# Substitutions in an antibody Fv directed at RNA polymerase subunit epsilon

The target was the epsilon subunit of DNA-directed RNA polymerase from Lactobacillus acidophilus. The site comprised a charged loop and short helix, neighbouring strands, and a helix near the C terminus. All structures and binding effects were computed rather than measured, and may be mistaken.

Target sequence: MIYKVLYQKDKIVNPRRETTQTLYMEADNMVEARTMVEDNTPYNIELIQELTGNSLTYEKEHADFKLTKFDKK

Starting Fv: VH: EVQLVQSGAEVKKPGSSVKVSCKASGYSFSTEWISWVRQAPGQGLEWMGEIFVGLRLTYYAQKFQGRVTITADESTSTAYMELSSLRSEDTAVYYCAREPGHSGPSKGYWGQGTLVTVSS VL: NFMLTQPHSVSESPGKTVTISCTRSSGIDGRSYVQWYQQRPGSAPTTVIYRDDKRPSGVPDRFSGSIDSSSNSASLTISGLKTEDEADYYCQSSDGITDSSVFGGGTKLTVL

The two are predicted to dock like this:
């Protein structure tokens, strides 16, 4: 499944519009997506959304859609 | 293409409230920051506040704190800005905007603007 | 809060290059990005630069943004100036302390 992850690069920073970042990733479920980001980055996760159907197509057409790969463990 | 379509112009009396709507097309609304900006006749742009839709997290300019309320309805992909205790100085065009900056290159989108006239 | 100061007006001939400045009244936080907006008469603004120097999709590459931290300033540069570039231009940045945003006063660009 494909997940859109919105985050701040620094864990101590409140969400702000100008500094909100997005990454896209594959994972088996929401818990795995969160765990992989938490284990591999210092990011402060704001929101994780599964992209399916029209939402996935929309992101591929309108964003710089590139999958981020994370190492397990 | 993504668009932000705002509600129509309004004429209001001092002391009343106005609620402007901003309907977003596309399928990204839940992960959007929506900003509200106004422009008085012949004047520059003035930031009023913004919302991160998915968390319902709001920020307001201090000038408007206590008078402005920004909300969103995800089921209709619509953001709202309500300004209370209107004065003649609140006469302006009110814009909603979806800014680039969530991720890599993407378009920024501005609504067409909503003229609010506060007159006795 | 802080202020963003822009020149009131600038003018230049078609084909030339113009630079519009945006100076912050206090030091720029390293996390305070600058955005630039174009507003043609009678129209809604459009975003021409975000996050200091990034161009949104559809904005010509003759628009560029830059930061000079030593002078607490940002610049919008428009090369190969066209008559359609005649507009008001606004910079915007946020206060990382209060999480609120401020626009500059705007610059009227005349292309003669």
């Amino acid at each position: 499944m494909i997940y859109k992850v919105l985050y701040q690069k620094d864990k101590i920073v409140n969400p702000r519009r100008e500094t909100t970042q997005t990454l896209y990733m594959e994972a088996d479920n929401m818990v795995e997506a969160r765990t992989m980001v938490e284990d591999n980055t210092p990011y402060n996760i704001e929101l994780i959304q599964e992209l399916t159907g029209n939402s996935l197509t929309y992101e591929k057409e309108h964003a710089d859609f590139k999958l981020t790969k994370f190492d397990k463990k | 293409e993504v668009q932000l379509v705002q509600s129509g112009a309004e004429v209001k009396k001092p002391g009343s409230s106005v609620k402007v709507s901003c309907k977003a097309s596309g399928y990204s609304f839940s992960t959007e920051w929506i900003s509200w900006v106004r422009q008085a006749p012949g004047q520059g742009l003035e930031w009023m506040g913004e919302i991160f839709v998915g968390l319902r997290l709001t920020y307001y300019a201090q000038k408007f704190q206590g008078r402005v309320t920004i909300t969103a309805d995800e089921s209709t992909s619509t953001a709202y800005m309500e300004l209370s205790s209107l004065r003649s100085e609140d006469t302006a065009v009110y814009y909603c905007a979806r800014e680039p900056g969530h991720s890599g290159p993407s378009k920024g989108y501005w609504g067409q603007g909503t003229l609010v006239t506060v007159s006795s | 809060n802080f202020m963003l100061t822009q020149p009131h007006s600038v003018s230049e001939s078609p084909g030339k290059t113009v630079t519009i400045s945006c100076t912050r009244s206090s030091g720029i936080d390293g996390r305070s990005y600058v955005q630039w907006y174009q507003q043609r008469p009678g129209s809604a603004p459009t975003t021409v630069i975000y996050r200091d120097d990034k161009r949104p999709s559809g904005v010509p590459d003759r628009f560029s943004g830059s930061i000079d931290s030593s002078s607490n300033s940002a610049s919008l540069t428009i090369s190969g100036l066209k008559t359609e570039d005649e507009a008001d231009y606004y910079c915007q940045s946020s206060d990382g302390i209060t999480d609120s945003s401020v626009f500059g006063g705007g610059t009227k660009l005349t292309v003669l």

Binder residues carry the prefix H: (heavy) or L: (light), and target residues have none. Numbering is sequential along each chain.

## The R16–E18 segment and its surroundings

Round 1 combined H:L57→R, H:S103→G and L:Y33→D. H:L57 had rested on P15 and L:Y33 on E18 and T19, while H:S103 grazed T22. The variant showed better predicted binding and became the running best. H:R57 kept P15 and added a salt bridge to E46, plausibly helping because arginine offers both an aliphatic stem and a charged tip.

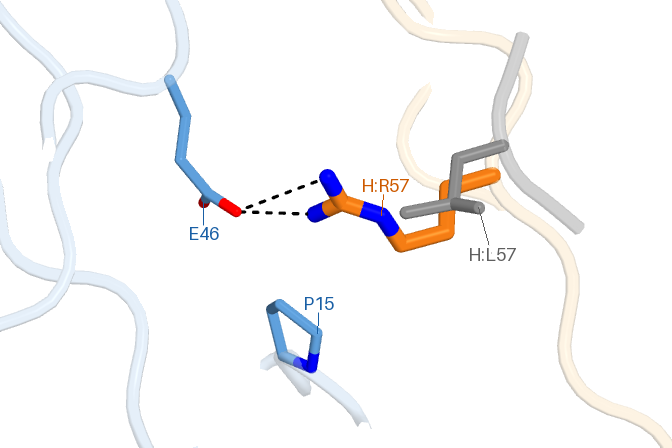
H:L57→R beside P15 and E46, with the old side chain gray, the new one orange and target residues blue. Dashes in these pictures mark polar contacts in a single prediction; the discussion ignores those that don't recur across predictions.

Round 2 introduced H:F52→D, H:R98→L, L:D33→K and L:S94→Y. H:F52 had contacted L6 and L47, H:R98 had hydrogen-bonded to Y58, and both light-chain residues had met E18. The set was expected to lower affinity sharply and was dropped. No reliable complex emerged, leaving the cause unresolved.

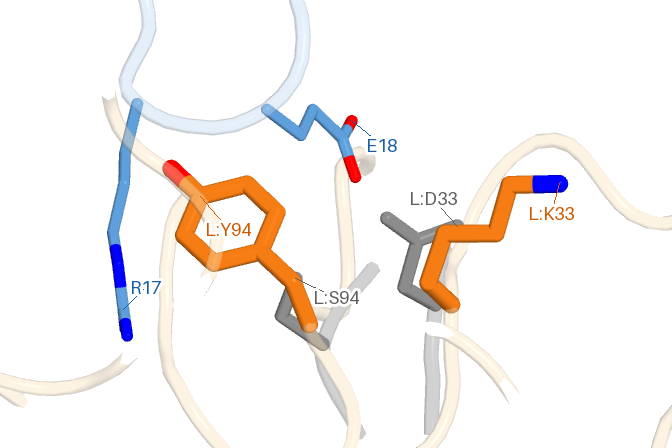
L:S94→Y and L:D33→K near R17 and E18, with the old binder superposed on the new pose.

Round 3 made H:G101→L, H:S106→K, L:G96→L and L:S100→D. Neither glycine had a steady contact; H:S106 had bonded to the H62 backbone, and L:S100 had brushed R16. The result was likely a slightly better binder, as modelled, and was carried forward. H:L101 reached L6 and T20, L:L96 covered R16 and T19, and H:K106 added a salt bridge to D64. Both space filling and charge pairing may have contributed.

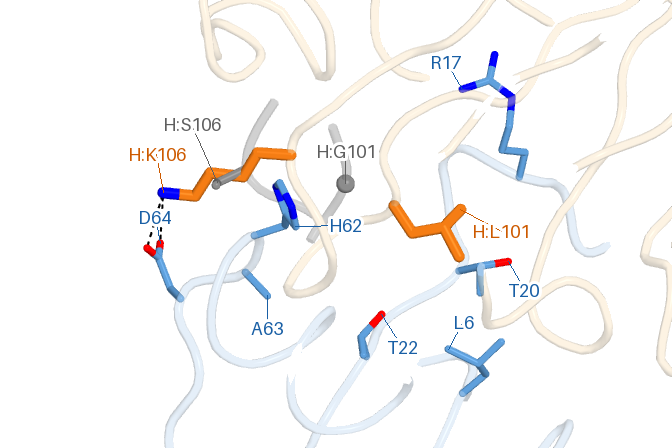
H:S106→K and H:G101→L with L6, T20, H62 and D64.

Round 4 modified the binder through H:P100→Y, L:Q35→R and L:S94→R. The first two positions had skimmed R17, and L:S94 had hydrogen-bonded to R16 and E18. Predicted affinity held steady, and the running best stood. Both arginines paired with E18 but approached R17, so attraction and repulsion may have cancelled.

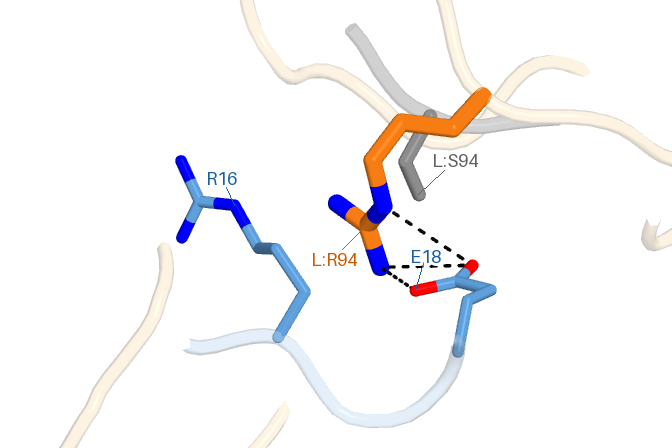
L:S94→R with R16 and E18.

Round 5 brought H:S30→N, H:L101→E and L:D99→W. H:S30 had grazed L47 and Q49, H:L101 had contacted L6 and T20, and the L:D99 backbone had bonded to R16. The variant showed far poorer predicted binding and was discarded. L:W99 lay against R16, E18 and T19, but the binder shifted and H:H102 lost its backbone pairing with T22, a possible cause.

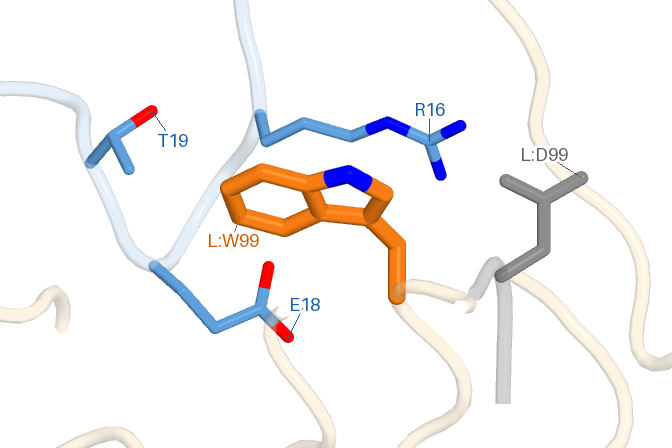
L:D99→W with R16, E18 and T19, the old binder overlaid on the new pose.

## The strands and the Y58 helix

Round 6 paired H:G104→M with L:Q92→N. The glycine had lightly touched T22, Y24, H62 and A63, and the glutamine had hydrogen-bonded to E18. The pair was expected to lower affinity and was not kept. H:M104 met K4 and A63, while the shorter L:N92 lost E18; either added bulk or lost reach could have been responsible.

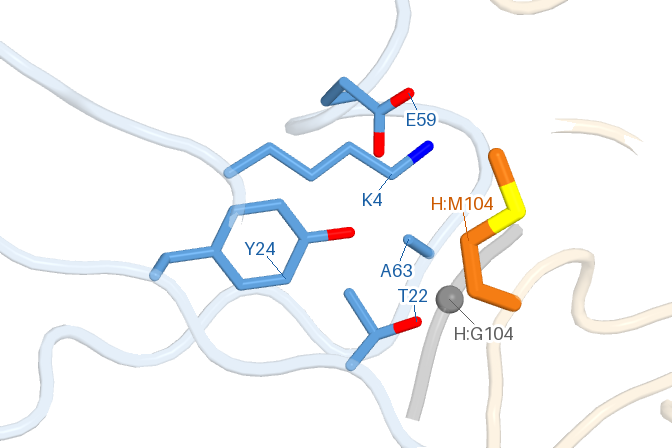
H:G104→M among K4, T22, Y24, E59 and A63.

Round 7 combined H:Y27→N, H:G104→E and H:K106→N. The tyrosine had lain across N54, S55 and Y58, the glycine near T22, and the lysine against H62 and D64. The prediction was a far poorer binder than the running best. H:N27 retained only Y58, the D64 salt bridge disappeared, and H:E104 paired with K4 but neared E59. Reduced helix coverage and charge repulsion were plausible costs.

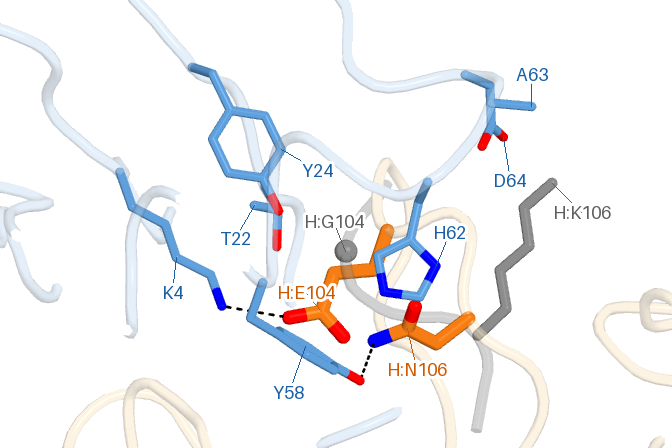
H:K106→N and H:G104→E with K4, T22, Y58, H62 and D64.

Round 8 altered the binder through H:Y27→H, H:T31→K and L:S94→N. H:Y27 had covered the helix, H:T31 had fitted among K4, L6, L47 and Q49, and L:S94 had bonded to R16 and E18. Computed affinity fell steeply, and the binder could not be placed with confidence. Lysine may have been unsuitable beside K4, although no contacts were available to confirm this.

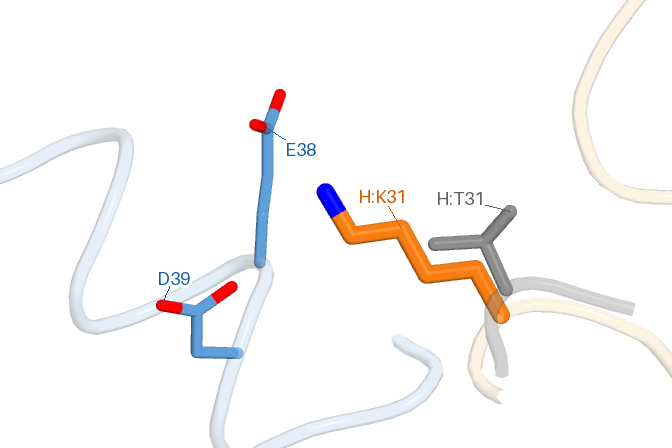
H:T31→K with E38 and D39, the old binder superposed on the new pose.

## The central stretch from P15 to T22

Round 9 restored starting residues through H:G103→S, L:D33→Y, L:L96→G and L:D100→S. Of the outgoing residues, only L:L96 had made substantial contact, with R16 and T19. The variant showed poorer predicted binding and was set aside. H:S103 met T22 and L:Y33 regained E18 and T19, but the leucine's packing vanished. The earlier substitutions therefore appeared useful as a group.

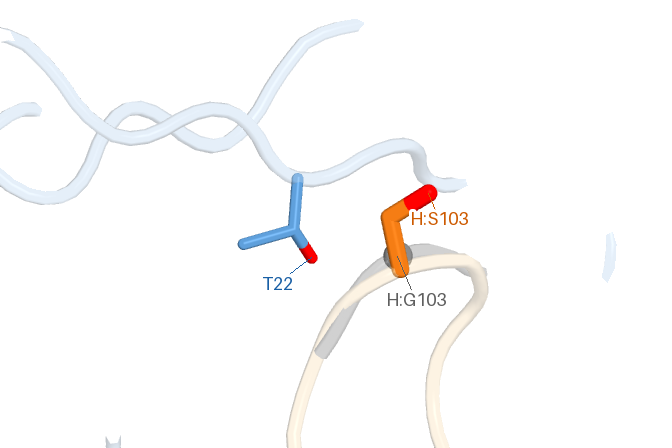
H:G103→S beside T22.

Round 10 made H:W33→E and H:P105→M. The tryptophan had pressed against R16 and R17 and hydrogen-bonded to T20; the proline had contacted Y58, E59 and H62. The pair was expected to lower affinity greatly. H:M105 kept the proline's partners, whereas H:E33 engaged only R17, suggesting that its salt bridge could not replace the broad indole ring.

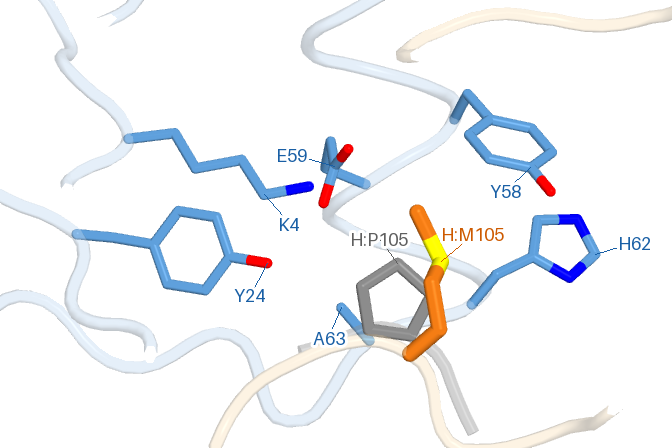
H:P105→M with Y58, E59 and H62.

Round 11 introduced H:S35→D, H:R98→M and H:L101→T. H:S35 had brushed R17, H:R98 had bonded to Y58, and H:L101 had touched L6 and T20. The modelled variant was likely on par with the running best, which was retained. H:D35 formed a salt bridge with R17 and H:M98 leaned on Y58, perhaps offsetting the packing lost with the smaller H:T101.

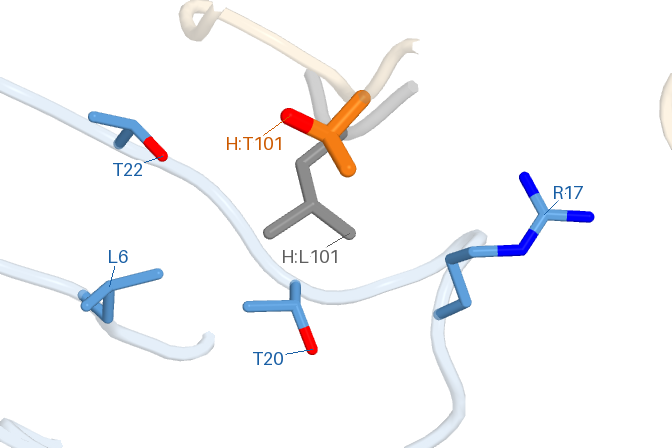
H:L101→T with L6, R17, T20 and T22.

Round 12 changed the binder through H:W33→Q and H:R98→V, where tryptophan had engaged R16, R17 and T20, and arginine Y58. Predicted affinity fell sharply. H:Q33 hydrogen-bonded to T20 and the R17 backbone but lost R16, and H:V98 had no steady partner. Polar bonds apparently did not compensate for the smaller side chains.

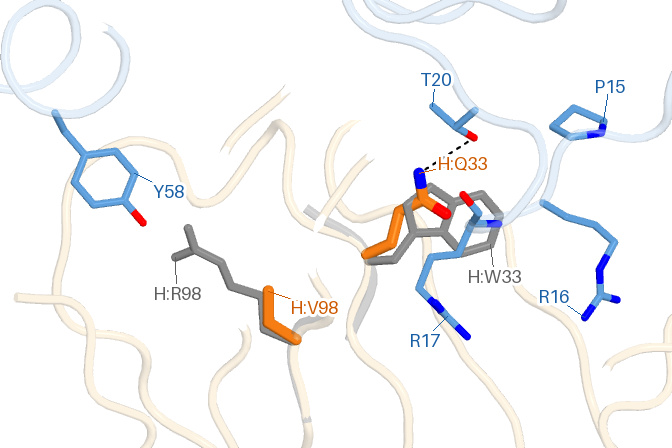
H:W33→Q and H:R98→V with P15, R16, R17, T20 and Y58.

Round 13 combined H:T31→N, H:E50→W, H:G103→Q and H:K107→L. H:T31 had sat against the strands and H:E50 had paired with R16, while H:G103 and H:K107 grazed T22 and H62, respectively. The variant showed far poorer computed binding. The binder shifted, H:N31 held only Q49, and H:W50 met R17 without the R16 salt bridge. Larger residues may have disturbed the fit, but none was tested alone.

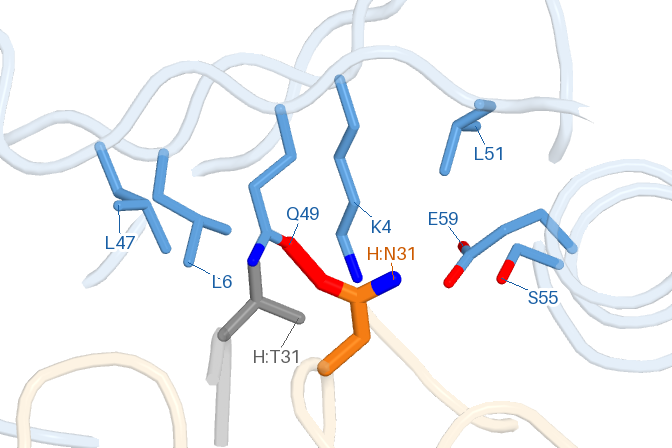
H:T31→N with K4, L6, L47 and Q49.

Round 14 brought H:L55→H, H:L101→Y, H:G104→Q and L:L96→Y. H:L55 had contacted E46, H:L101 L6 and T20, and L:L96 R16 and T19; the glycine had skimmed A63 and its neighbours. The set was expected to leave affinity intact and was not adopted. H:H55 bonded to the E46 backbone, H:Y101 met R17 and E18, H:Q104 reached K4 and A63, and L:Y96 kept R16, apparently an even exchange.

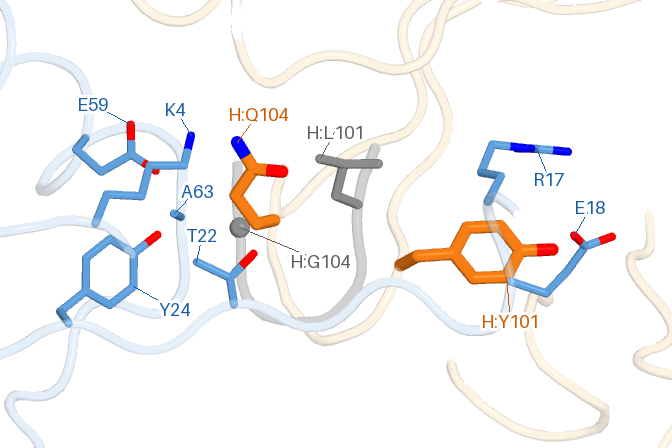
H:L101→Y and H:G104→Q with K4, R17, E18 and A63.

Round 15 paired H:H102→E with L:D99→G. The histidine had hydrogen-bonded to Q21 and T22, and the aspartate's backbone to R16. The result was predicted to be a slightly better binder and became the running best. H:E102 kept the backbone pairing with T22, and L:G99 the bond to R16. Main-chain bonding probably explained the tolerance, but the contacts did not clearly explain the gain.

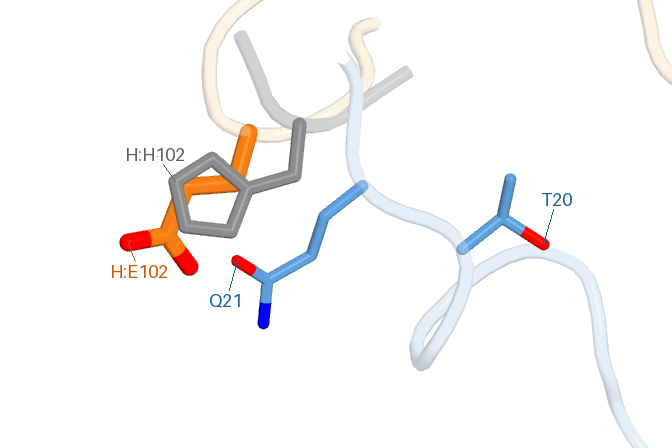
H:H102→E beside T20 and Q21.

## The N14–R17 loop and its flanks

Round 16 modified the binder through H:Y27→Q, L:Q92→Y, L:S94→H and L:G99→E. H:Y27 had covered the helix, and the light-chain residues had hydrogen-bonded along R16–E18. Predicted affinity fell slightly, so the running best stood. H:Q27 preserved the helix contacts and L:E99 reached N14, but H:W33 and H:R57 lost P15, a possible source of the small decline.

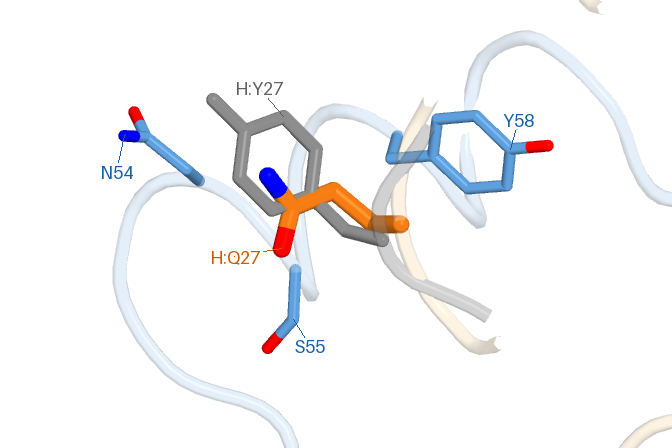
H:Y27→Q with N54, S55 and Y58.

Round 17 made H:W33→V, H:E102→Q, L:D33→H and L:G99→Y. The tryptophan had spanned P15–R17 and T20, H:E102 had engaged Q21 and T22, L:D33 had grazed E18 and T19, and L:G99 had bonded to R16. The variant showed far poorer predicted binding. H:V33 touched only R17, a loss that probably outweighed the new contacts of L:Y99 with N14.

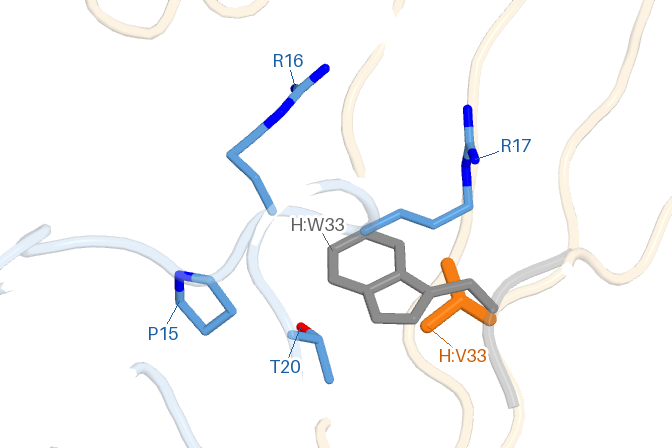
H:W33→V with P15, R16, R17 and T20.

Round 18 introduced H:W33→R, H:R57→L, H:R98→M and L:Q92→E. H:W33 had covered P15–R17, H:R57 had paired with E46, H:R98 had brushed Y58, and L:Q92 had bonded to R17. The set was expected to lower affinity greatly and yielded no dependable binding geometry. Repulsion from the target's arginines and removal of the E46 salt bridge remained conjectural causes.

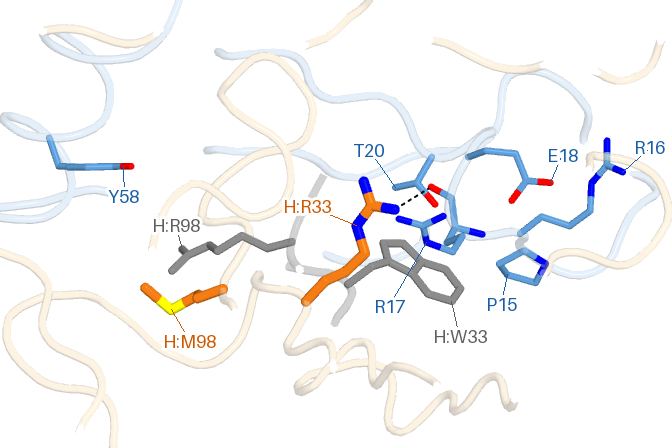
H:W33→R and H:R98→M with P15, R16, R17, T20 and Y58.

## The interface as a whole

The best design came from round 15 and carried the substitutions of rounds 1, 3 and 15. It was predicted to bind far better than the start, with a confidently modelled interface.

Final Fv: VH: EVQLVQSGAEVKKPGSSVKVSCKASGYSFSTEWISWVRQAPGQGLEWMGEIFVGLRRTYYAQKFQGRVTITADESTSTAYMELSSLRSEDTAVYYCAREPLEGGPKKGYWGQGTLVTVSS VL: NFMLTQPHSVSESPGKTVTISCTRSSGIDGRSDVQWYQQRPGSAPTTVIYRDDKRPSGVPDRFSGSIDSSSNSASLTISGLKTEDEADYYCQSSDLITGDSVFGGGTKLTVL

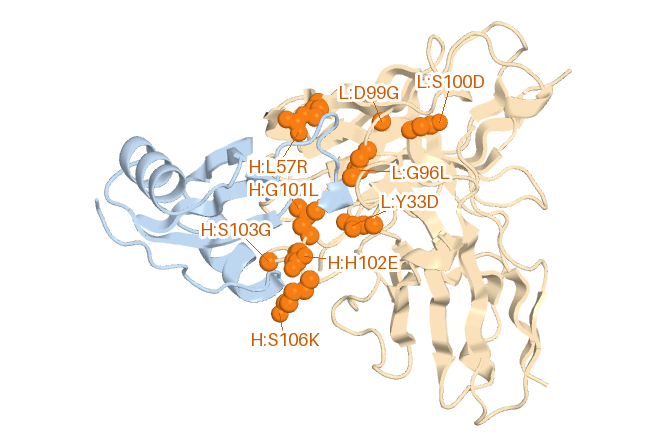
The final complex, with the target pale blue, the binder pale orange and side chains differing from the start shown as orange spheres.

The predictions favored tryptophan at H:33, spread over P15–R17 and hydrogen-bonded to T20. Every variant replacing it fared far worse, although each carried other substitutions. Around it, the preferred design placed acidic H:E50 against R16 and R17, basic H:R57 against E46, and neutral polar L:Q92 and L:S94 along the mixed charges of R16–E18. Compact H:T31 and aromatic H:F52 met the strands, while H:Y27 covered the helix, where glutamine could make similar contacts.

Leucines at H:101 and L:96 and lysine at H:106 were modestly favored within one set, though the leucines appeared replaceable. Backbone bonds to T22, H62, D64 and R16 held the CDR3 loops against the target. The predictions argued against sets that removed the central indole, enlarged H:31, charged H:52 or shifted the binder, and an added salt bridge was no guarantee of improvement.